The target is the poly(3-hydroxyalkanoate) polymerase subunit PhaE from a Deltaproteobacteria bacterium.

Target sequence: MNKEFLEFWGNLLVDVARKQKRAAEIGQWISSGFKGFEDLTEQFKKFYGLDKLSENDPQYASLWEKSVSDFRSAFKEYLELFDVVSGEKYEEVARECKELKDKVKRLEERIKQLEALLGAKGFEYASVATEFQKLVEKQTREFQKMMEGFTAPFEKTDSKKSNT

Starting minibinder: GIVEEFRRLAAETAEEFDRGNLAEALRLALETLARLKRAIARLKRFIRENPPGSPAVREAREDLAELREVFGNVLAIRSRIFNELYLEEQNQ

Predicted structure:
């Protein structure tokens, strides 16, 4: 088993899995060309063998560029496992979310208008609405009696009571 | 189980790398990563589509976390394989 993996990738990837803010910092470090965050940069150099070359060595720049390209690709692949999204994908989802919220708002307004229209025709349905209201009031009174019968704090125990 | 199988494949990949069999190590790494991606995607779908808190979802979340770790391990091995192949190419 390759143990060198755990010094760099293990620490980095565990932090990403556990801390979303850490993922943003790593992304910023990658975007900046690996500047700042001296501890991460040192570990990166050790992993790719860059710490064994002088920065004046002709191979250093070439190995550095190759290592950066590889790490960016690998880190992107890893983040995709966690549903961590790019800023572009995030903006797409945010736009869709706004569109859905606007649609819900319009539908709620239409429901309110339809309810008002039914109320305007209301004598036609008056007996149904009255019977429904009586049922609601009866259920409310029965619920209140049940609650008055309990003197201690009680936890919600019935999952079927959720608003489906 | 599935986590043990992928850990074994990761270990086999690392062993081929340590032996200097870079082509075989790369083949194993790429195959293992592809299979891990599919397994992880299936676990994510299962967790999304089933009641949170069920024993099966709890087990799937544990397996998902472990497979993500194995994926990262094999990614690291692939990175080392690419690095060694690049250095060999530069010595041609």

None of these binders has been made or assayed, so every structure and outcome is a prediction.

## Round 1: N83F

Problem: Asn83, on binder helix 3, hydrogen-bonds to the backbone of target Tyr48. What does N83F do?

Solution: It is predicted to destabilize the complex. Phe83 meets target Tyr48, Leu63 and Ser67, but the binder shifts and loses hydrogen bonds to target Ser62 and Asp70, suggesting the ring fits awkwardly in this context. The starting design remains the template, the best design so far.

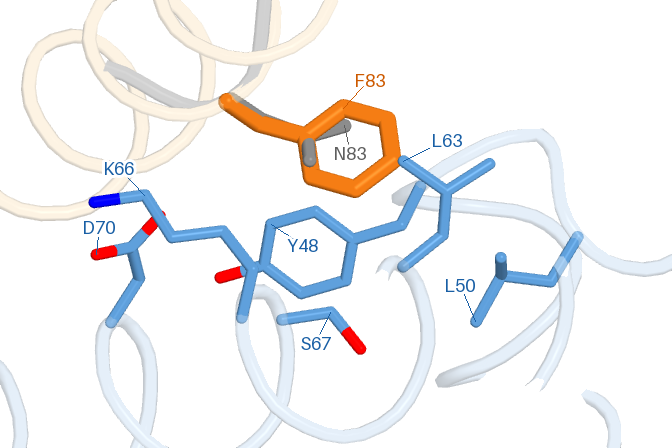
N83F near target Tyr48 and Leu63, with the old binder overlaid on the new pose (old side chain gray, new orange, target residues blue). The close-ups each come from a single predicted structure, whose polar contacts are dashed; only those that persist from model to model count as bonds in the text.

## Round 2: N73L

Problem: Asn73, on binder helix 3, only grazes target Phe5 and Leu6. How does N73L fare?

Solution: The calculation favors it, and it joins the template. Leu73 rests against target Leu6, a nonpolar neighbor that probably suits leucine better than an amide.

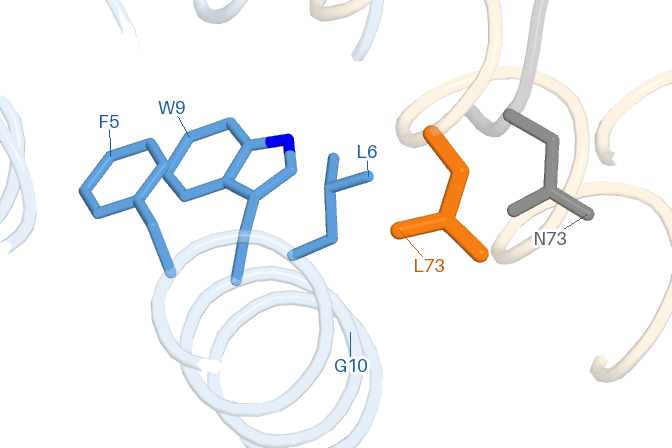
N73L beside target Phe5, Leu6, Trp9 and Gly10.

## Round 3: L30E

Problem: Leu30, on binder helix 2, has no lasting target contact. Does L30E matter?

Solution: It is disfavored. Glu30 also stays off the target, so the cost may lie in the binder's own packing.

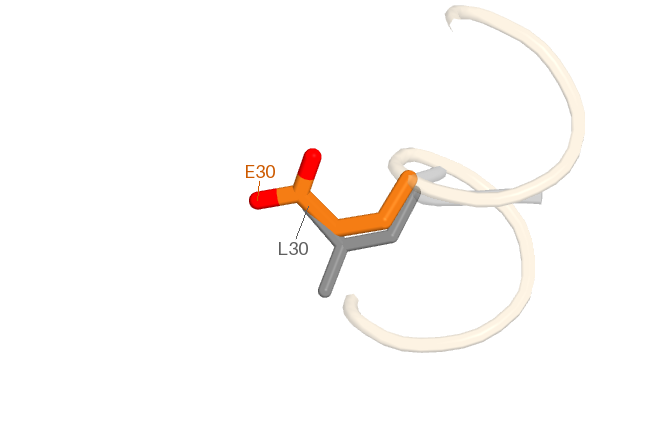
L30E, with no target residue close enough to draw.

## Round 4: F71W+R78N+Y86K

Problem: On binder helix 3, Phe71 touches target Leu81, Arg78 forms a salt bridge with target Glu77, and Tyr86 leans on target Lys66. What follows from F71W+R78N+Y86K?

Solution: The set is strongly disfavored, and no reliable binding arrangement emerges. Added bulk, a lost charge pair or repulsion between lysines could each contribute.

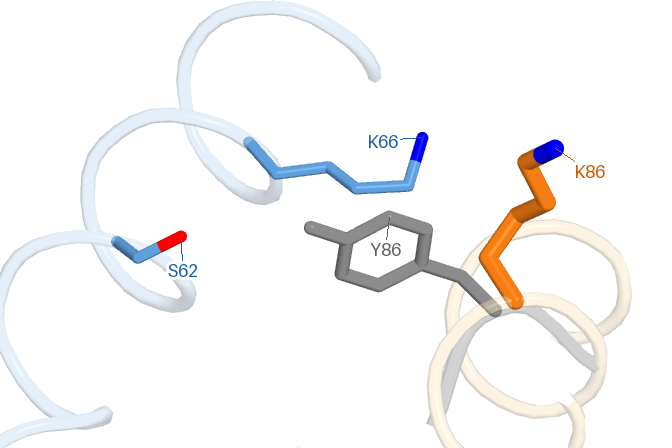
Y86K near target Ser62 and Lys66, overlaid on the template's pose.

## Round 5: R68Y+R78M+N83V

Problem: Binder Arg68 contacts target Leu81 and Phe82, binder Arg78 pairs with target Glu77, and binder Asn83 now hydrogen-bonds to target Ser67. What does R68Y+R78M+N83V do?

Solution: It is predicted to destabilize the complex greatly, leaving the binder's placement uncertain. Removing several polar interactions along helix 3 is a plausible cause, though no single substitution can be blamed.

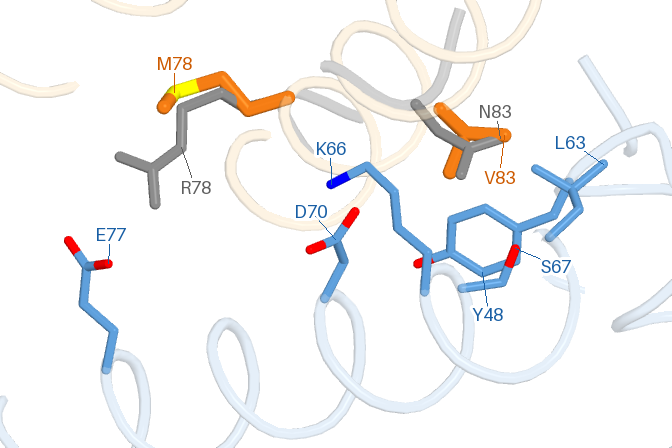
N83V and R78M near target Tyr48, Ser67 and Glu77, overlaid on the template's pose.

## Round 6: D18N

Problem: Asp18, on binder helix 1, hydrogen-bonds to the backbone of target Met1. What happens when D18N removes its charge?

Solution: The calculation strongly disfavors it. Asn18 keeps the bond, while helix 3 trades contacts with target Leu6, Gly10 and Val14 for others. The charge may matter, but the local contacts do not explain the penalty.

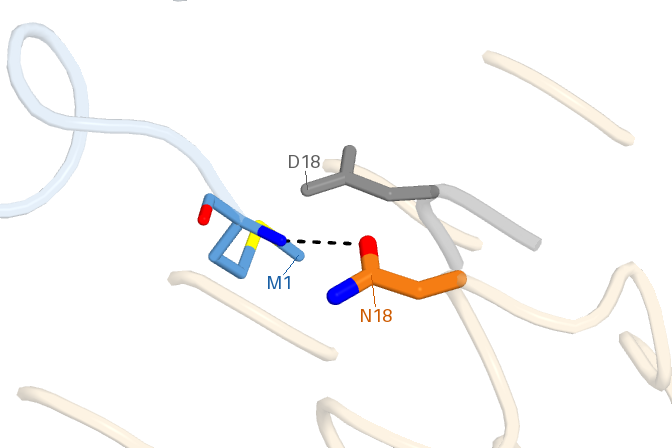
D18N beside target Met1.

## Round 7: A14G

Problem: Ala14, on binder helix 1, just brushes target Met1. How does A14G fare?

Solution: Marked destabilization of the complex is predicted. The contacts are unchanged, so glycine's flexibility may be weakening the helix.

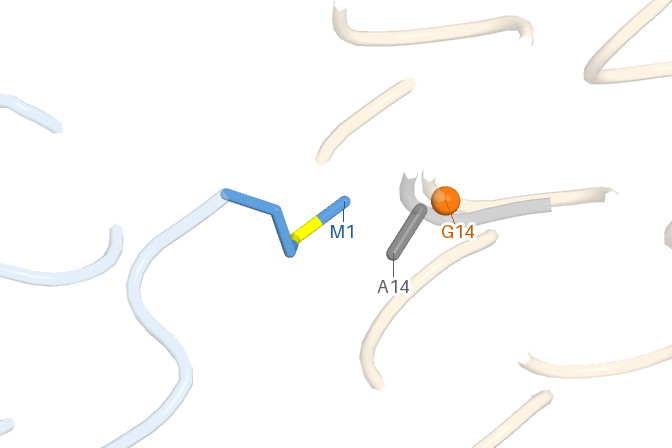
A14G beside target Met1.

## Round 8: I77F

Problem: Ile77, on binder helix 3, nestles against target Met1 and Leu6. What does I77F change?

Solution: It is strongly disfavored. Phe77 hardly reaches target Met1, the binder moves, and binder Asp18 loses its hydrogen bond. The ring is probably too large for this spot.

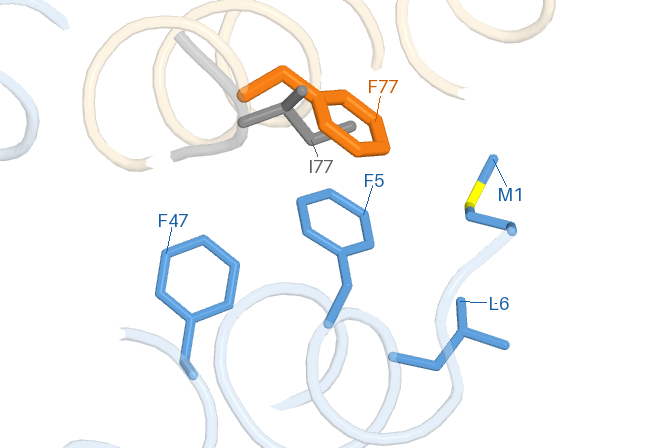
I77F among target Met1, Phe5, Leu6 and Phe47.

## Round 9: A65L

Problem: Ala65, on binder helix 3, makes no consistent target contact. Does A65L matter?

Solution: It is predicted to stabilize the complex and joins N73L in the template. Leu65 reaches target Val14 and Arg18, likely extending the nonpolar interface beyond alanine's reach. Binder Leu73 also gains target Trp9 and Gly10 as partners.

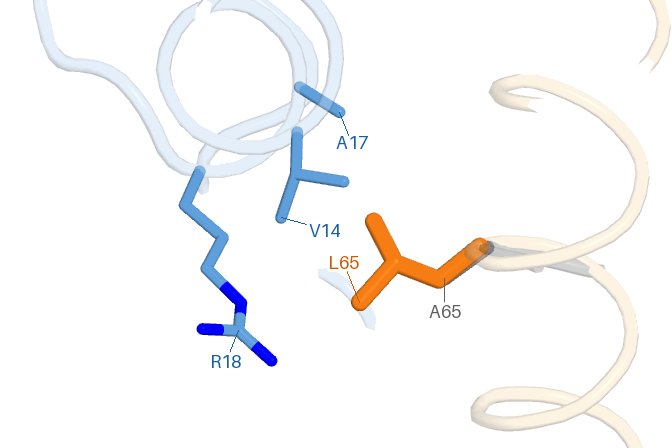
A65L near target Val14, Ala17 and Arg18.

## Round 10: N83F

Problem: Binder Asn83 touches target Tyr48 and hydrogen-bonds to target Ser67. How does N83F fare on the current template?

Solution: It is strongly disfavored. Phe83 contacts target Tyr48, Leu63, Lys66 and Ser67, but the binder shifts and its Leu73 leaves target Trp9. Accommodating the ring here may cost packing elsewhere.

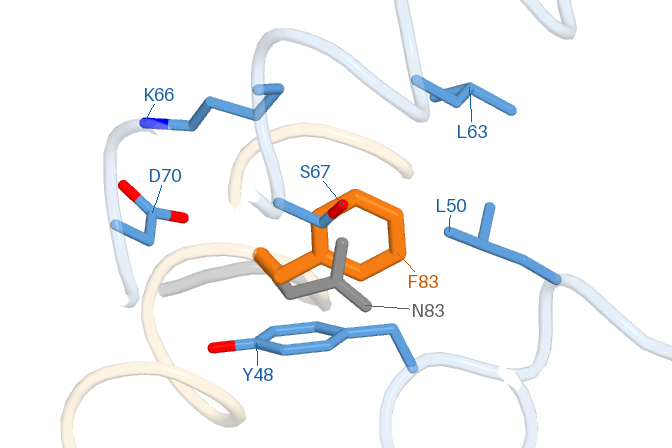
N83F near target Tyr48, Leu63 and Lys66, with the old binder overlaid on the new pose.

## Round 11: R48W+L75N+L87E

Problem: Arg48, on binder helix 2, lacks a regular target partner. On helix 3, Leu75 lies against target Ala74, Glu77 and Tyr78, and Leu87 against target Leu63. What follows from R48W+L75N+L87E?

Solution: The calculation heavily disfavors the set and finds no dependable pose. Making the two contacting leucines polar may be responsible, although the effects cannot be separated.

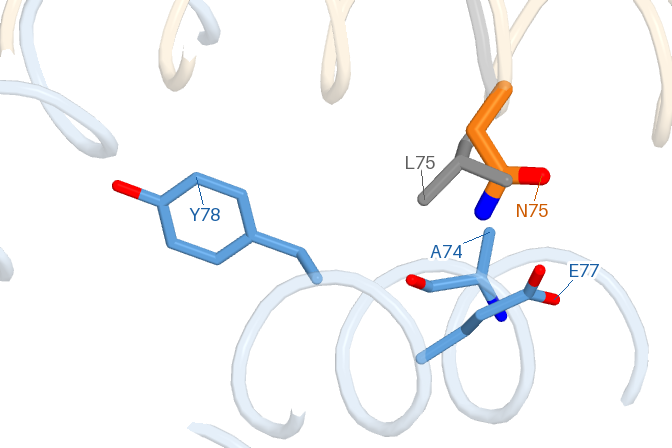
L75N near target Ala74, Glu77 and Tyr78, overlaid on the template's pose.

## Round 12: L75M

Problem: Binder Leu75 sits against target Ala74, Glu77 and Tyr78. What does L75M do?

Solution: It is predicted to destabilize the complex severely, and the binder cannot be placed with confidence. Methionine is also nonpolar, so leucine's branched shape seems to matter.

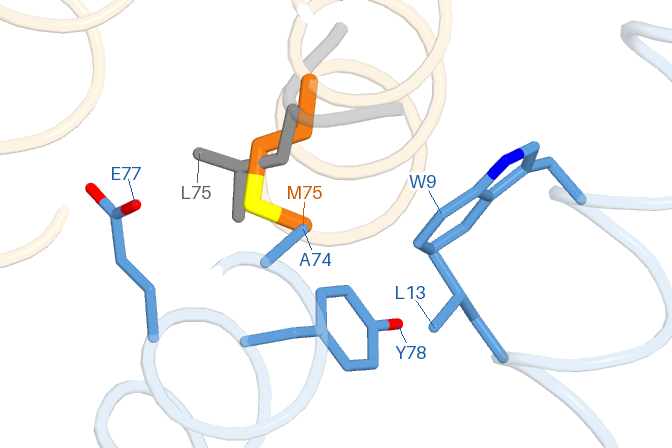
L75M near target Trp9, Leu13, Ala74 and Tyr78.

## Round 13: E69K+I77V+N83F

Problem: On binder helix 3, Glu69 touches target Gly10 and Val14, Ile77 touches target Met1 and Leu6, and Asn83 engages target Tyr48 and Ser67. How does E69K+I77V+N83F fare?

Solution: The calculation favors it, and all three substitutions enter the template. Lys69 and Val77 keep their predecessors' partners, while in a shifted pose Phe83 lies against target Tyr48, Leu50, Leu63, Lys66 and Ser67. N83F alone is strongly disfavored on the same template, so one or both companions matter. Perhaps the smaller valine lets the helix settle and seat the ring.

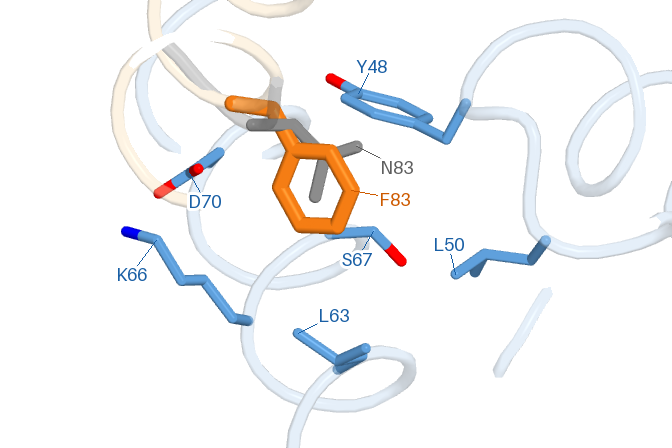
N83F among target Tyr48, Leu50, Leu63, Lys66 and Ser67.

## Round 14: V77A+R78L+R80A

Problem: Binder Val77 touches target Met1 and Leu6, and binder Arg78 pairs with target Glu77. Binder Arg80 lies along target Met1, Phe47 and Tyr48, hydrogen-bonding to the Phe47 backbone. What does V77A+R78L+R80A do?

Solution: It is strongly disfavored, with no trustworthy pose. Losing packing, a salt bridge and a hydrogen bond together is probably too costly.

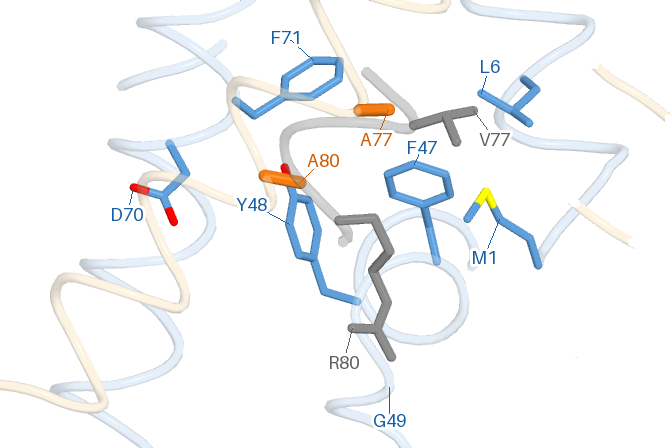
R80A and V77A near target Met1, Leu6, Phe47 and Tyr48, overlaid on the template's pose.

## Round 15: L75R

Problem: Binder Leu75 now contacts target Glu77 and Tyr78. What happens when L75R brings a positive charge there?

Solution: Severe destabilization of the complex is predicted, and the binding mode is unresolved. Arginine could in principle pair with the glutamate but, like methionine, may fit leucine's space poorly.

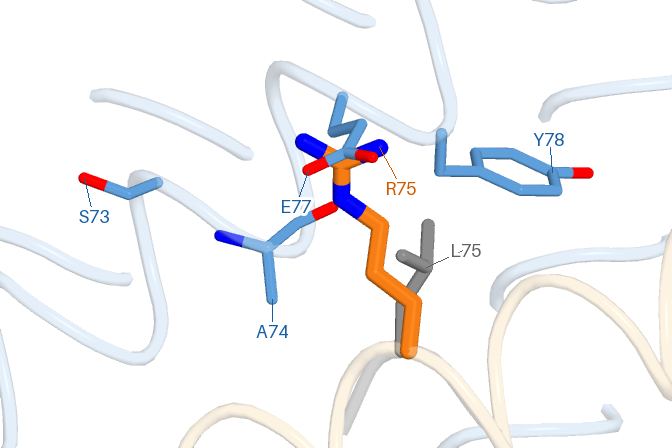
L75R near target Ala74, Glu77 and Tyr78, overlaid on the template's pose.

## What the predictions favor

The best design carries A65L+E69K+N73L+I77V+N83F. It is strongly favored over the start, and its interface is modelled with confidence.

Final sequence: GIVEEFRRLAAETAEEFDRGNLAEALRLALETLARLKRAIARLKRFIRENPPGSPAVREAREDLLELRKVFGLVLAVRSRIFFELYLEEQNQ

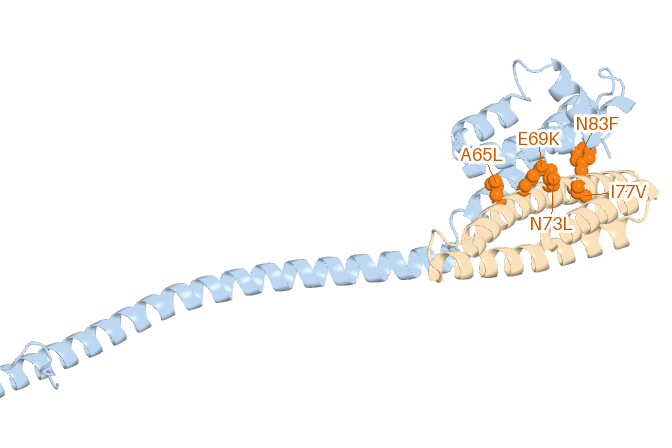
The final complex, with the target pale blue, the binder pale orange and the substituted side chains as orange spheres.

Binder helix 3 carries most of the interface. The predictions favor leucine at binder position 65, facing target Val14 and Arg18; at 73, facing target Leu6 and Trp9; and at 75, facing target Glu77 and Tyr78. Binder position 77 suits a compact, branched side chain. Phenylalanine at 83, beside target Tyr48 and Leu50, is favored only in the combination with E69K+I77V.

Binder Asp18 is preferred over asparagine beside target Met1. The best design also keeps its Arg68, Phe71, Arg78, Arg80, Tyr86 and Leu87, though the evidence for these comes only from grouped substitutions.

On the binder, the calculations argue against long, flexible side chains at 75, phenylalanine at 77, glycine at 14, glutamate at 30, and removing several polar contacts at once.